Nanobody variants against the sulfurtransferase subunit TusB

The nanobody covers a patch near the C-terminus of TusB, a sulfurtransferase complex subunit from Gammaproteobacteria. This surface consists mainly of one face of a helix, a short loop and the strand that follows. All structures and binding effects described here come from computation rather than experiment.

Target sequence: MTDANLYLIQASFDSTTTSLAQLNAMYAPQDSVVLMGDAVLHQHHPLCAQLDKIYVLENDAEILNGHLAKNVHPIDYAAFATLCLAHQRCISLK

Starting nanobody: QWQLVESGGGLVQAGGSLRLSCTASGFPFPILFYGWYRQTAGNEREWVAFIASGGTTVYADSVKGRFTISRDNAKNTVYLQMNSLKPEDTAVYYCAALALLPPSSYVSRAYWGQGTPVTVSS

Here is the predicted structure of the unmutated complex.
């Protein structure tokens, strides 16, 4: 894996659809995605559902009440920090 | 030119202490967080601790209560105080930093030091 971006979707609930459209325009097969905060409520959005894997922080996943989409993987802060450091770039979409 | 330089590694007996340092130099942009990782031969790097710009610290379960991460902003240095060392702590220890990549305020990149070896003998 020579070049991979990590996308951090940090938008408000109301703005997340716009951020997902931006993600779709930039996303490449080796890239990774984290939904953060209220953006996690969009886990079933078609642009999310088409991805092989999406990460969410465990604390943010609490608002999903155990209803995780099959491609959504909760991670702790340690895994999140490691994910950030393992990618070529981290890109925040707010 | 920016770099991260680790120091403070060495040989210590089990139960002993070491303090690792990582000095960041030449970074024209804010460092968002620092982390410490370690690697034993034939294995992937293992996360040890991180410290965010706001001062929040997080530790791996294997080092909680024994290791303390801290930073000195005046010296652009992050430390890892390692107490009650065990032979299992033997590894090469790496400093990592996540920093913004100019000119964007939305893009950041990982930077790694070269590593400092730590050997804990029984």
């Amino acid at each position: 894996m020579t070049d991979a971006n990590l996308y951090l979707i940090q938008a408000s609930f109301d703005s997340t659809t716009t951020s997902l459209a931006q993600l779709n325009a930039m996303y490449a097969p080796q890239d990774s995605v984290v939904l953060m905060g209220d953006a996690v409520l969009h886990q079933h959005h078609p642009l999310c559902a088409q991805l092989d894997k999406i990460y969410v922080l465990e604390n943010d996943a609490e608002i999903l009440n155990g209803h995780l989409a099959k491609n959504v993987h909760p991670i702790d802060y340690a895994a999140f920090a490691t994910l950030c450091l393992a990618h070529q770039r981290c890109i925040s979409l707010k | 030119q920016w770099q991260l330089v680790e120091s403070g590694g060495g040989l210590v007996q089990a139960g002993g202490s070491l303090r690792l340092s990582c000095t960041a130099s030449g970074f024209p942009f804010p460092i968002l967080f620092y982390g410490w990782y370690r690697q034993t031969a034939g294995n992937e790097r293992e996360w040890v601790a991180f410290i965010a710009s706001g001062g929040t610290t997080v530790y791996a379960d294997s080092v909680k209560g024994r290791f303390t991460i801290s930073r000195d902003n005046a010296k652009n240095t992050v430390y890892l105080q390692m107490n009650s060392l065990k032979p299992e702590d033997t590894a090469v220890y790496y400093c990592a930093a996540l920093a913004l990549l100019p000119p964007s305020s939305y893009v950041s990149r990982a930077y790694w030091g070269q590593g400092t070896p730590v050997t804990v003998s029984s």

Residues are numbered sequentially along each chain, not by an antibody scheme. The starting nanobody, which is the initial running best, lays framework and CDR side chains over target helix residues A78, A81, T82, C84 and L85, while its CDR3 runs beside the target strand from R89 to S92. Every edit is in the binder.

What does S108R do to a CDR3 position whose backbone hydrogen-bonds to the backbone of target C90?

Prediction: The variant underperforms the start in silico. It has no reliable bound arrangement, possibly because it brings another positive charge near target R89.

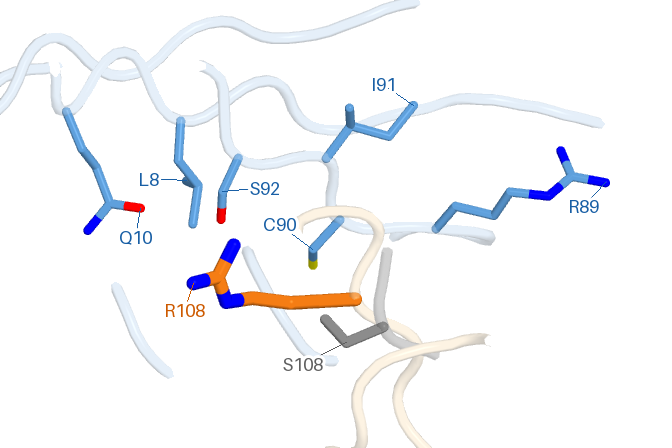
S108R is laid onto the earlier design's pose near target R89, C90, I91 and S92, with the old side chain gray, the new one orange and target residues blue. Here and below, any dashes link polar atoms that lie close in one sampled model; only those that persist from model to model count as bonds in the text.

Binder A110 in CDR3 rests against target L85. How does A110L fare?

Prediction: Predicted affinity falls, and the binder cannot be placed with confidence. A branched leucine may need more room than this spot offers.

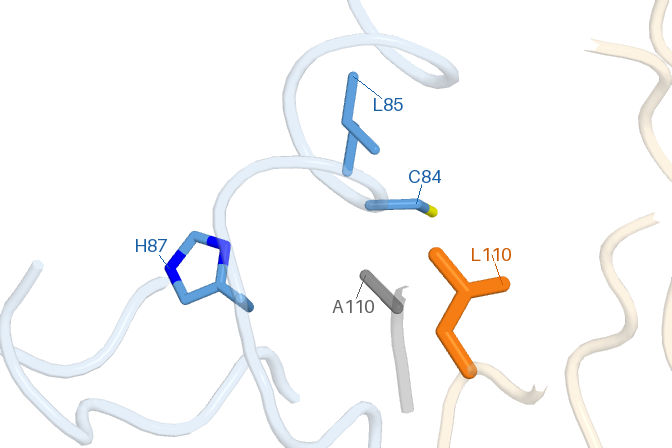
A110L is shown with target C84, L85 and H87.

Binder A96, also in CDR3, touches the same target leucine. What follows from A96V?

Prediction: The edit is predicted to impair binding. No dependable complex emerges, but the added methyl groups plausibly crowd target L85.

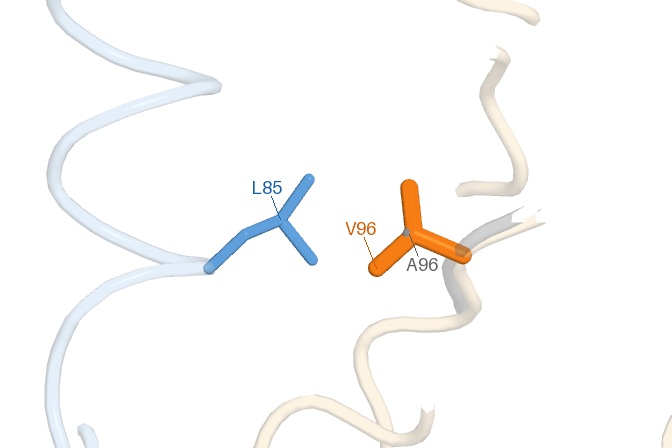
A96V is laid onto the earlier design's pose beside target L85.

Binder R109 in CDR3 lies close to the like-charged target R89. What is the effect of R109N?

Prediction: This variant underperforms in silico and its placement is uncertain. Removing a repulsion would ordinarily help, so the contacts do not explain the result.

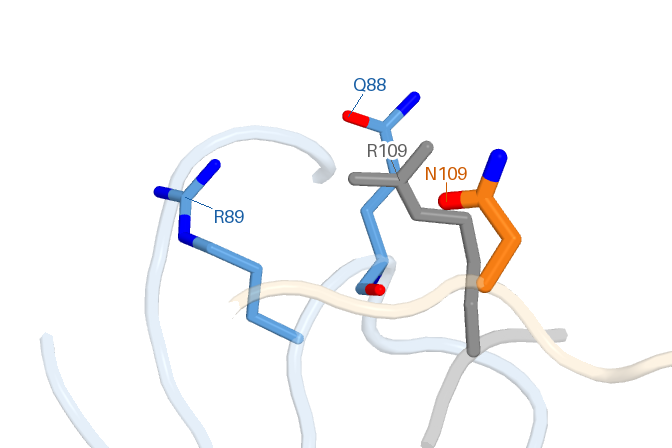
R109N is shown with target Q88 and R89.

In CDR1, binder F33 covers target A81, C84 and L85. How does F33M compare with the running best?

Prediction: Predicted affinity drops, with no well-defined bound position. Methionine is hydrophobic too, but its flexible chain probably cannot replace a flat ring against the helix.

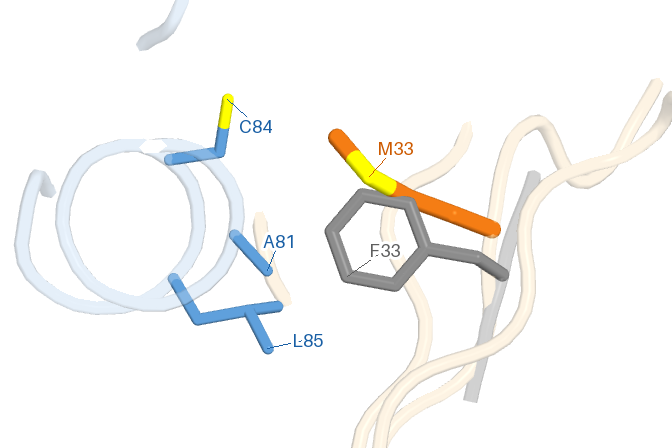
F33M is shown with target A81, C84 and L85.

What happens with F50R, at a CDR2 position that leans on target A81?

Prediction: The edit is expected to impair binding, and no trustworthy complex results. A charged arginine is likely a poor partner for the nonpolar methyl group of the target alanine.

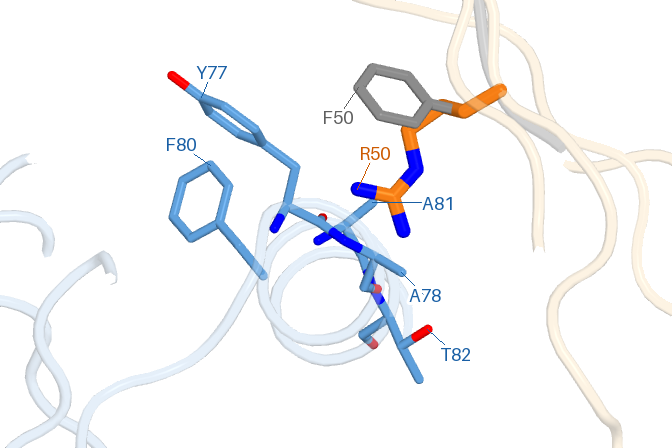
F50R is laid onto the earlier design's pose near target Y77, A78, F80, A81 and T82.

Binder V107 in CDR3 lies against target R89. Does V107I change anything?

Prediction: Predicted affinity stays about level, so valine is kept. Isoleucine touches the same arginine, and its similar beta-branched shape seems to do the same job.

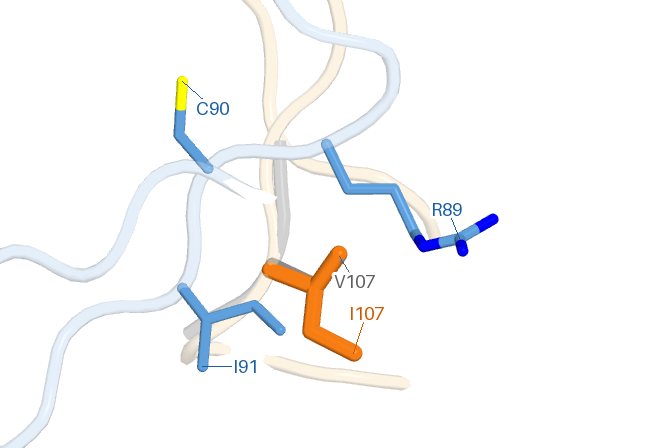
V107I is shown with target R89, C90 and I91.

How does A96K fare, replacing the CDR3 alanine beside target L85 with lysine?

Prediction: It underperforms in silico, without a convincing docked structure. Together with the valine result, this suggests a space too tight for larger side chains, with burial of a charge perhaps an extra cost.

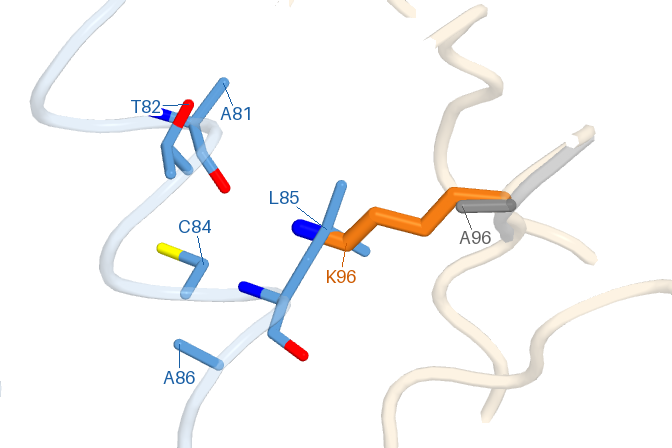
A96K is laid onto the earlier design's pose near target A81, T82, C84 and L85.

Binder S108 bonds to target C90 through its backbone. What comes of removing the side chain with S108G?

Prediction: Predicted affinity falls and the binding geometry becomes uncertain. Glycine can make the same backbone bond, but its flexibility may loosen this stretch of CDR3. The start remains the running best.

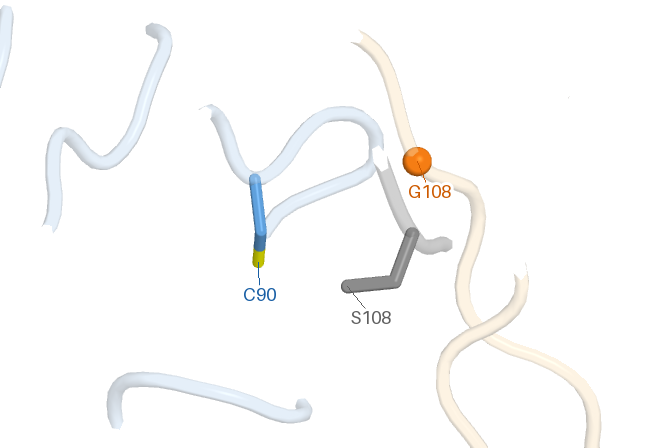
S108G is shown with target C90.

Binder Y106 in CDR3 shares a backbone hydrogen bond with target S92. What does Y106D do?

Prediction: The edit is predicted to improve binding and joins the running best. Aspartate keeps the backbone bond, settles against target S92 and forms a salt bridge with target K94. A short acidic side chain appears to suit this positively charged end of the target.

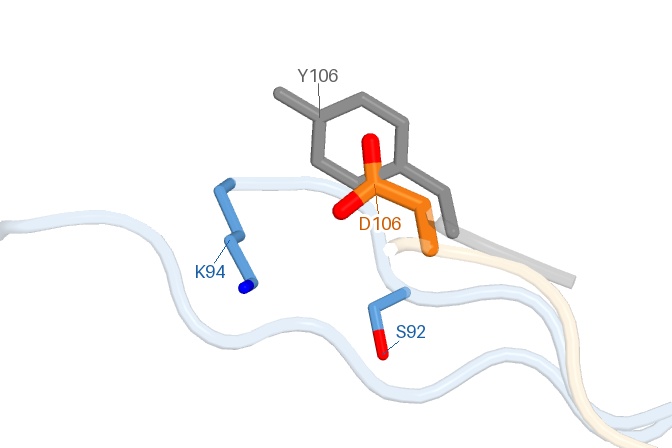
Y106D is shown with target S92 and K94.

With binder D106 in place, what is the effect of V107M on the valine that touches target R89?

Prediction: The variant underperforms the running best in silico. Methionine still reaches that arginine, so contacts alone give no explanation. Valine and isoleucine both favor an extended backbone, which methionine may support less well.

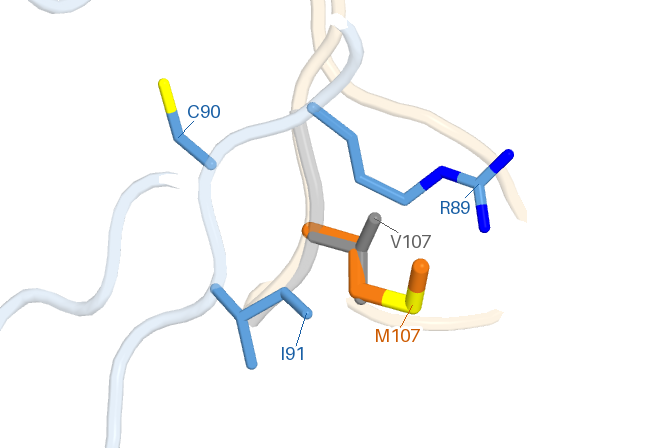
V107M is shown with target R89, C90 and I91.

Binder L98 in CDR3 sits against target C84. How does L98F fare?

Prediction: Predicted affinity falls steeply, and no reliable complex is found. The rigid ring is probably too bulky for the place where the target's helix and strand meet.

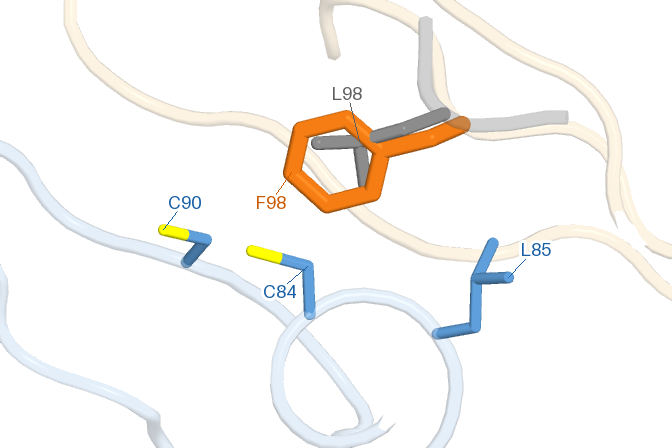
L98F is shown with target C84, L85 and C90.

What follows from A110P, which puts proline in place of a CDR3 alanine contacting target L85?

Prediction: Predicted affinity rises, and the running best becomes Y106D+A110P. Proline retains target L85 and also reaches target M1 and H87. Its compact ring may fit where leucine does not, while stiffening the loop.

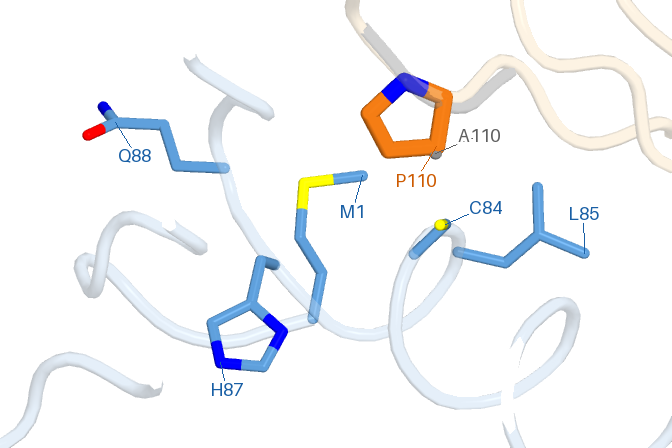
A110P is shown with target M1, C84, L85, H87 and Q88.

Binder D106 has a backbone bond to target S92 and a salt bridge to target K94. What does D106P do?

Prediction: It is predicted to impair binding severely. Proline still bonds to and touches target S92, but the salt bridge disappears. Elsewhere, binder P110 loses target H87, and binder R109 comes near the like charge of target R89. Both the lost acid and a shifted loop may contribute.

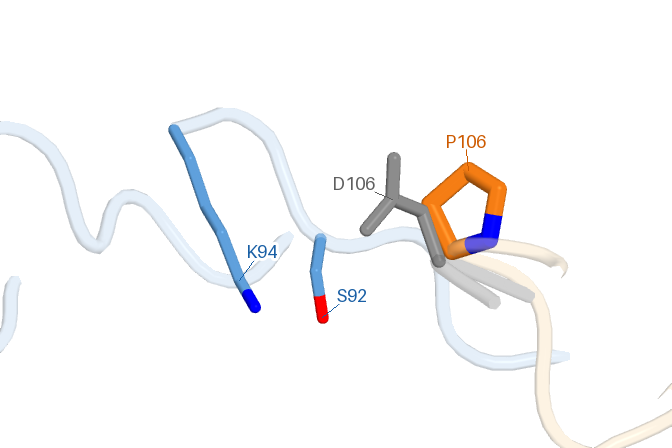
D106P is shown with target S92 and K94.

Binder P28 in CDR1 makes no consistent contact with the target. What is the effect of P28T?

Prediction: The variant performs about the same in silico and is not carried forward. Threonine makes no lasting contact either, which probably accounts for the indifference.

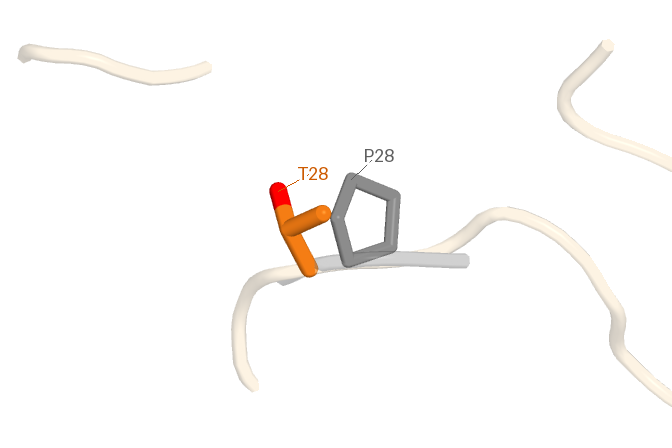
P28T is shown with no target residue close enough to be drawn.

How does S108W fare, placing tryptophan at the CDR3 position that pairs with the backbone of target C90?

Prediction: It outperforms the running best in silico and is kept. Tryptophan preserves the backbone bond, lies against target C90 and hydrogen-bonds to target S92. Binder F50 gains contact with target Y77 and binder P110 with target Q88, while binder Y37 loses its packing against target T82. The indole seems to supply a broad surface and a polar contact without the charge of arginine or the looseness of glycine.

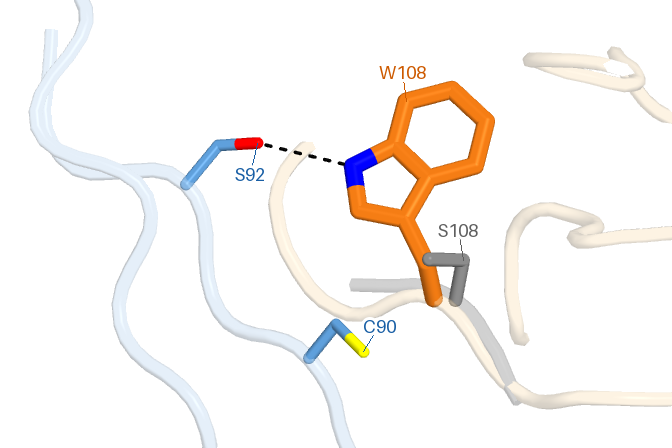
S108W is shown with target C90 and S92.

F33Y adds a hydroxyl to the CDR1 ring covering target A81, C84 and L85. What happens?

Prediction: Predicted affinity drops sharply, leaving no credible bound arrangement. The hydroxyl may be forced into a snug, nonpolar site with no hydrogen-bond partner.

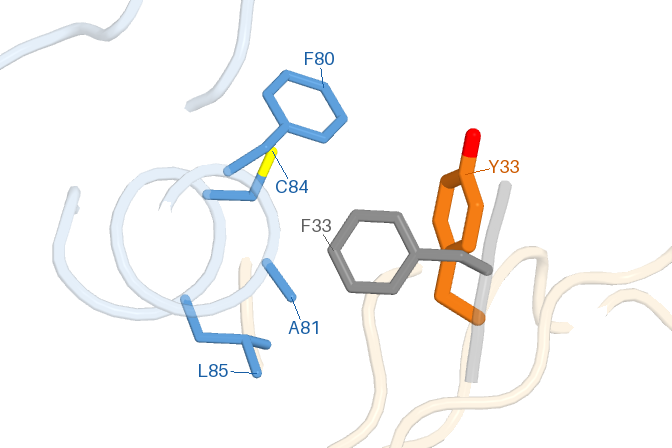
F33Y is shown with target F80, A81, C84 and L85.

What about F33L, which offers an aliphatic side chain to that same patch of target helix?

Prediction: The variant underperforms by a wide margin in silico, and its position on the target is unresolved. With methionine and tyrosine also disfavored, the site seems to need the particular size, flatness and nonpolar character of phenylalanine.

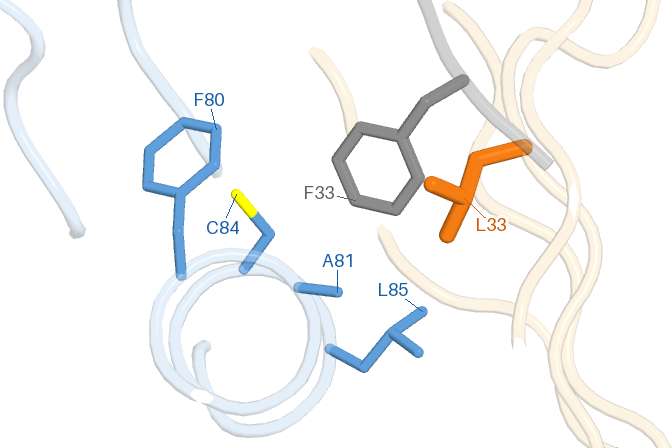
F33L is shown with target F80, A81, C84 and L85.

Binder P110 now touches target M1, L85, H87 and Q88. How does P110S compare?

Prediction: The edit is predicted to impair binding greatly, and the complex cannot be modelled reliably. Serine likely gives up both the nonpolar surface and the backbone restraint of proline.

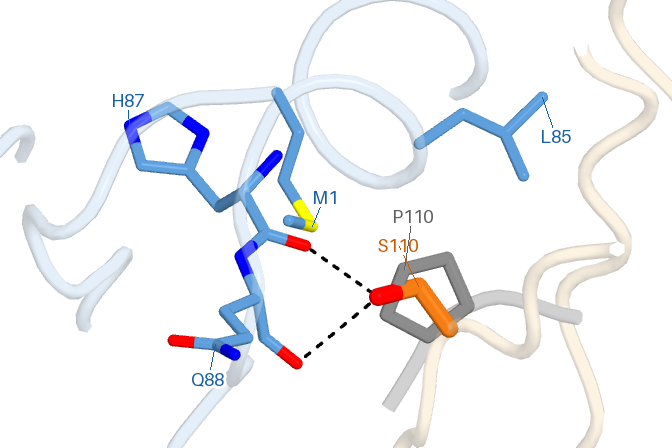
P110S is shown with target M1, L85, H87 and Q88.

The overall best is Y106D+S108W+A110P, which far outperforms the start in silico and has a confidently predicted interface.

Final nanobody: QWQLVESGGGLVQAGGSLRLSCTASGFPFPILFYGWYRQTAGNEREWVAFIASGGTTVYADSVKGRFTISRDNAKNTVYLQMNSLKPEDTAVYYCAALALLPPSSDVWRPYWGQGTPVTVSS

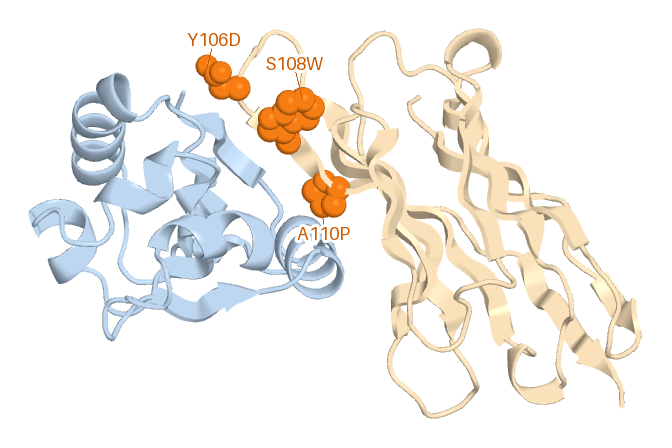
The whole final complex is shown with the target pale blue, the binder pale orange and the side chains of Y106D+S108W+A110P as orange spheres.

Over the target helix, the predictions favor a close, largely nonpolar fit. Binder F33 covers target A81, C84 and L85, a small A96 leaves room for target L85, L98 meets target C84 and C90, and F50 lies on target Y77 and A81. Binder Y37, W47, T56, V58 and W112 also contact the helix, although no variant tests them.

Along the target strand and loop, the predictions favor a CDR3 that pairs backbone to backbone with target C90 and S92. They prefer aspartate at binder position 106, though its salt bridge to target K94 does not persist in the final model. Next come a beta-branched residue at 107, tryptophan at 108, arginine at 109, which in the final model hydrogen-bonds to the backbone of target Q88, and proline at 110.

The changes they disfavor in the binder are added bulk at 96 or 98, positive charge at 50, 96 or 108, flexible replacements at 107 or 108, proline at 106, asparagine at 109, leucine or serine at 110, and even conservative substitutes for F33.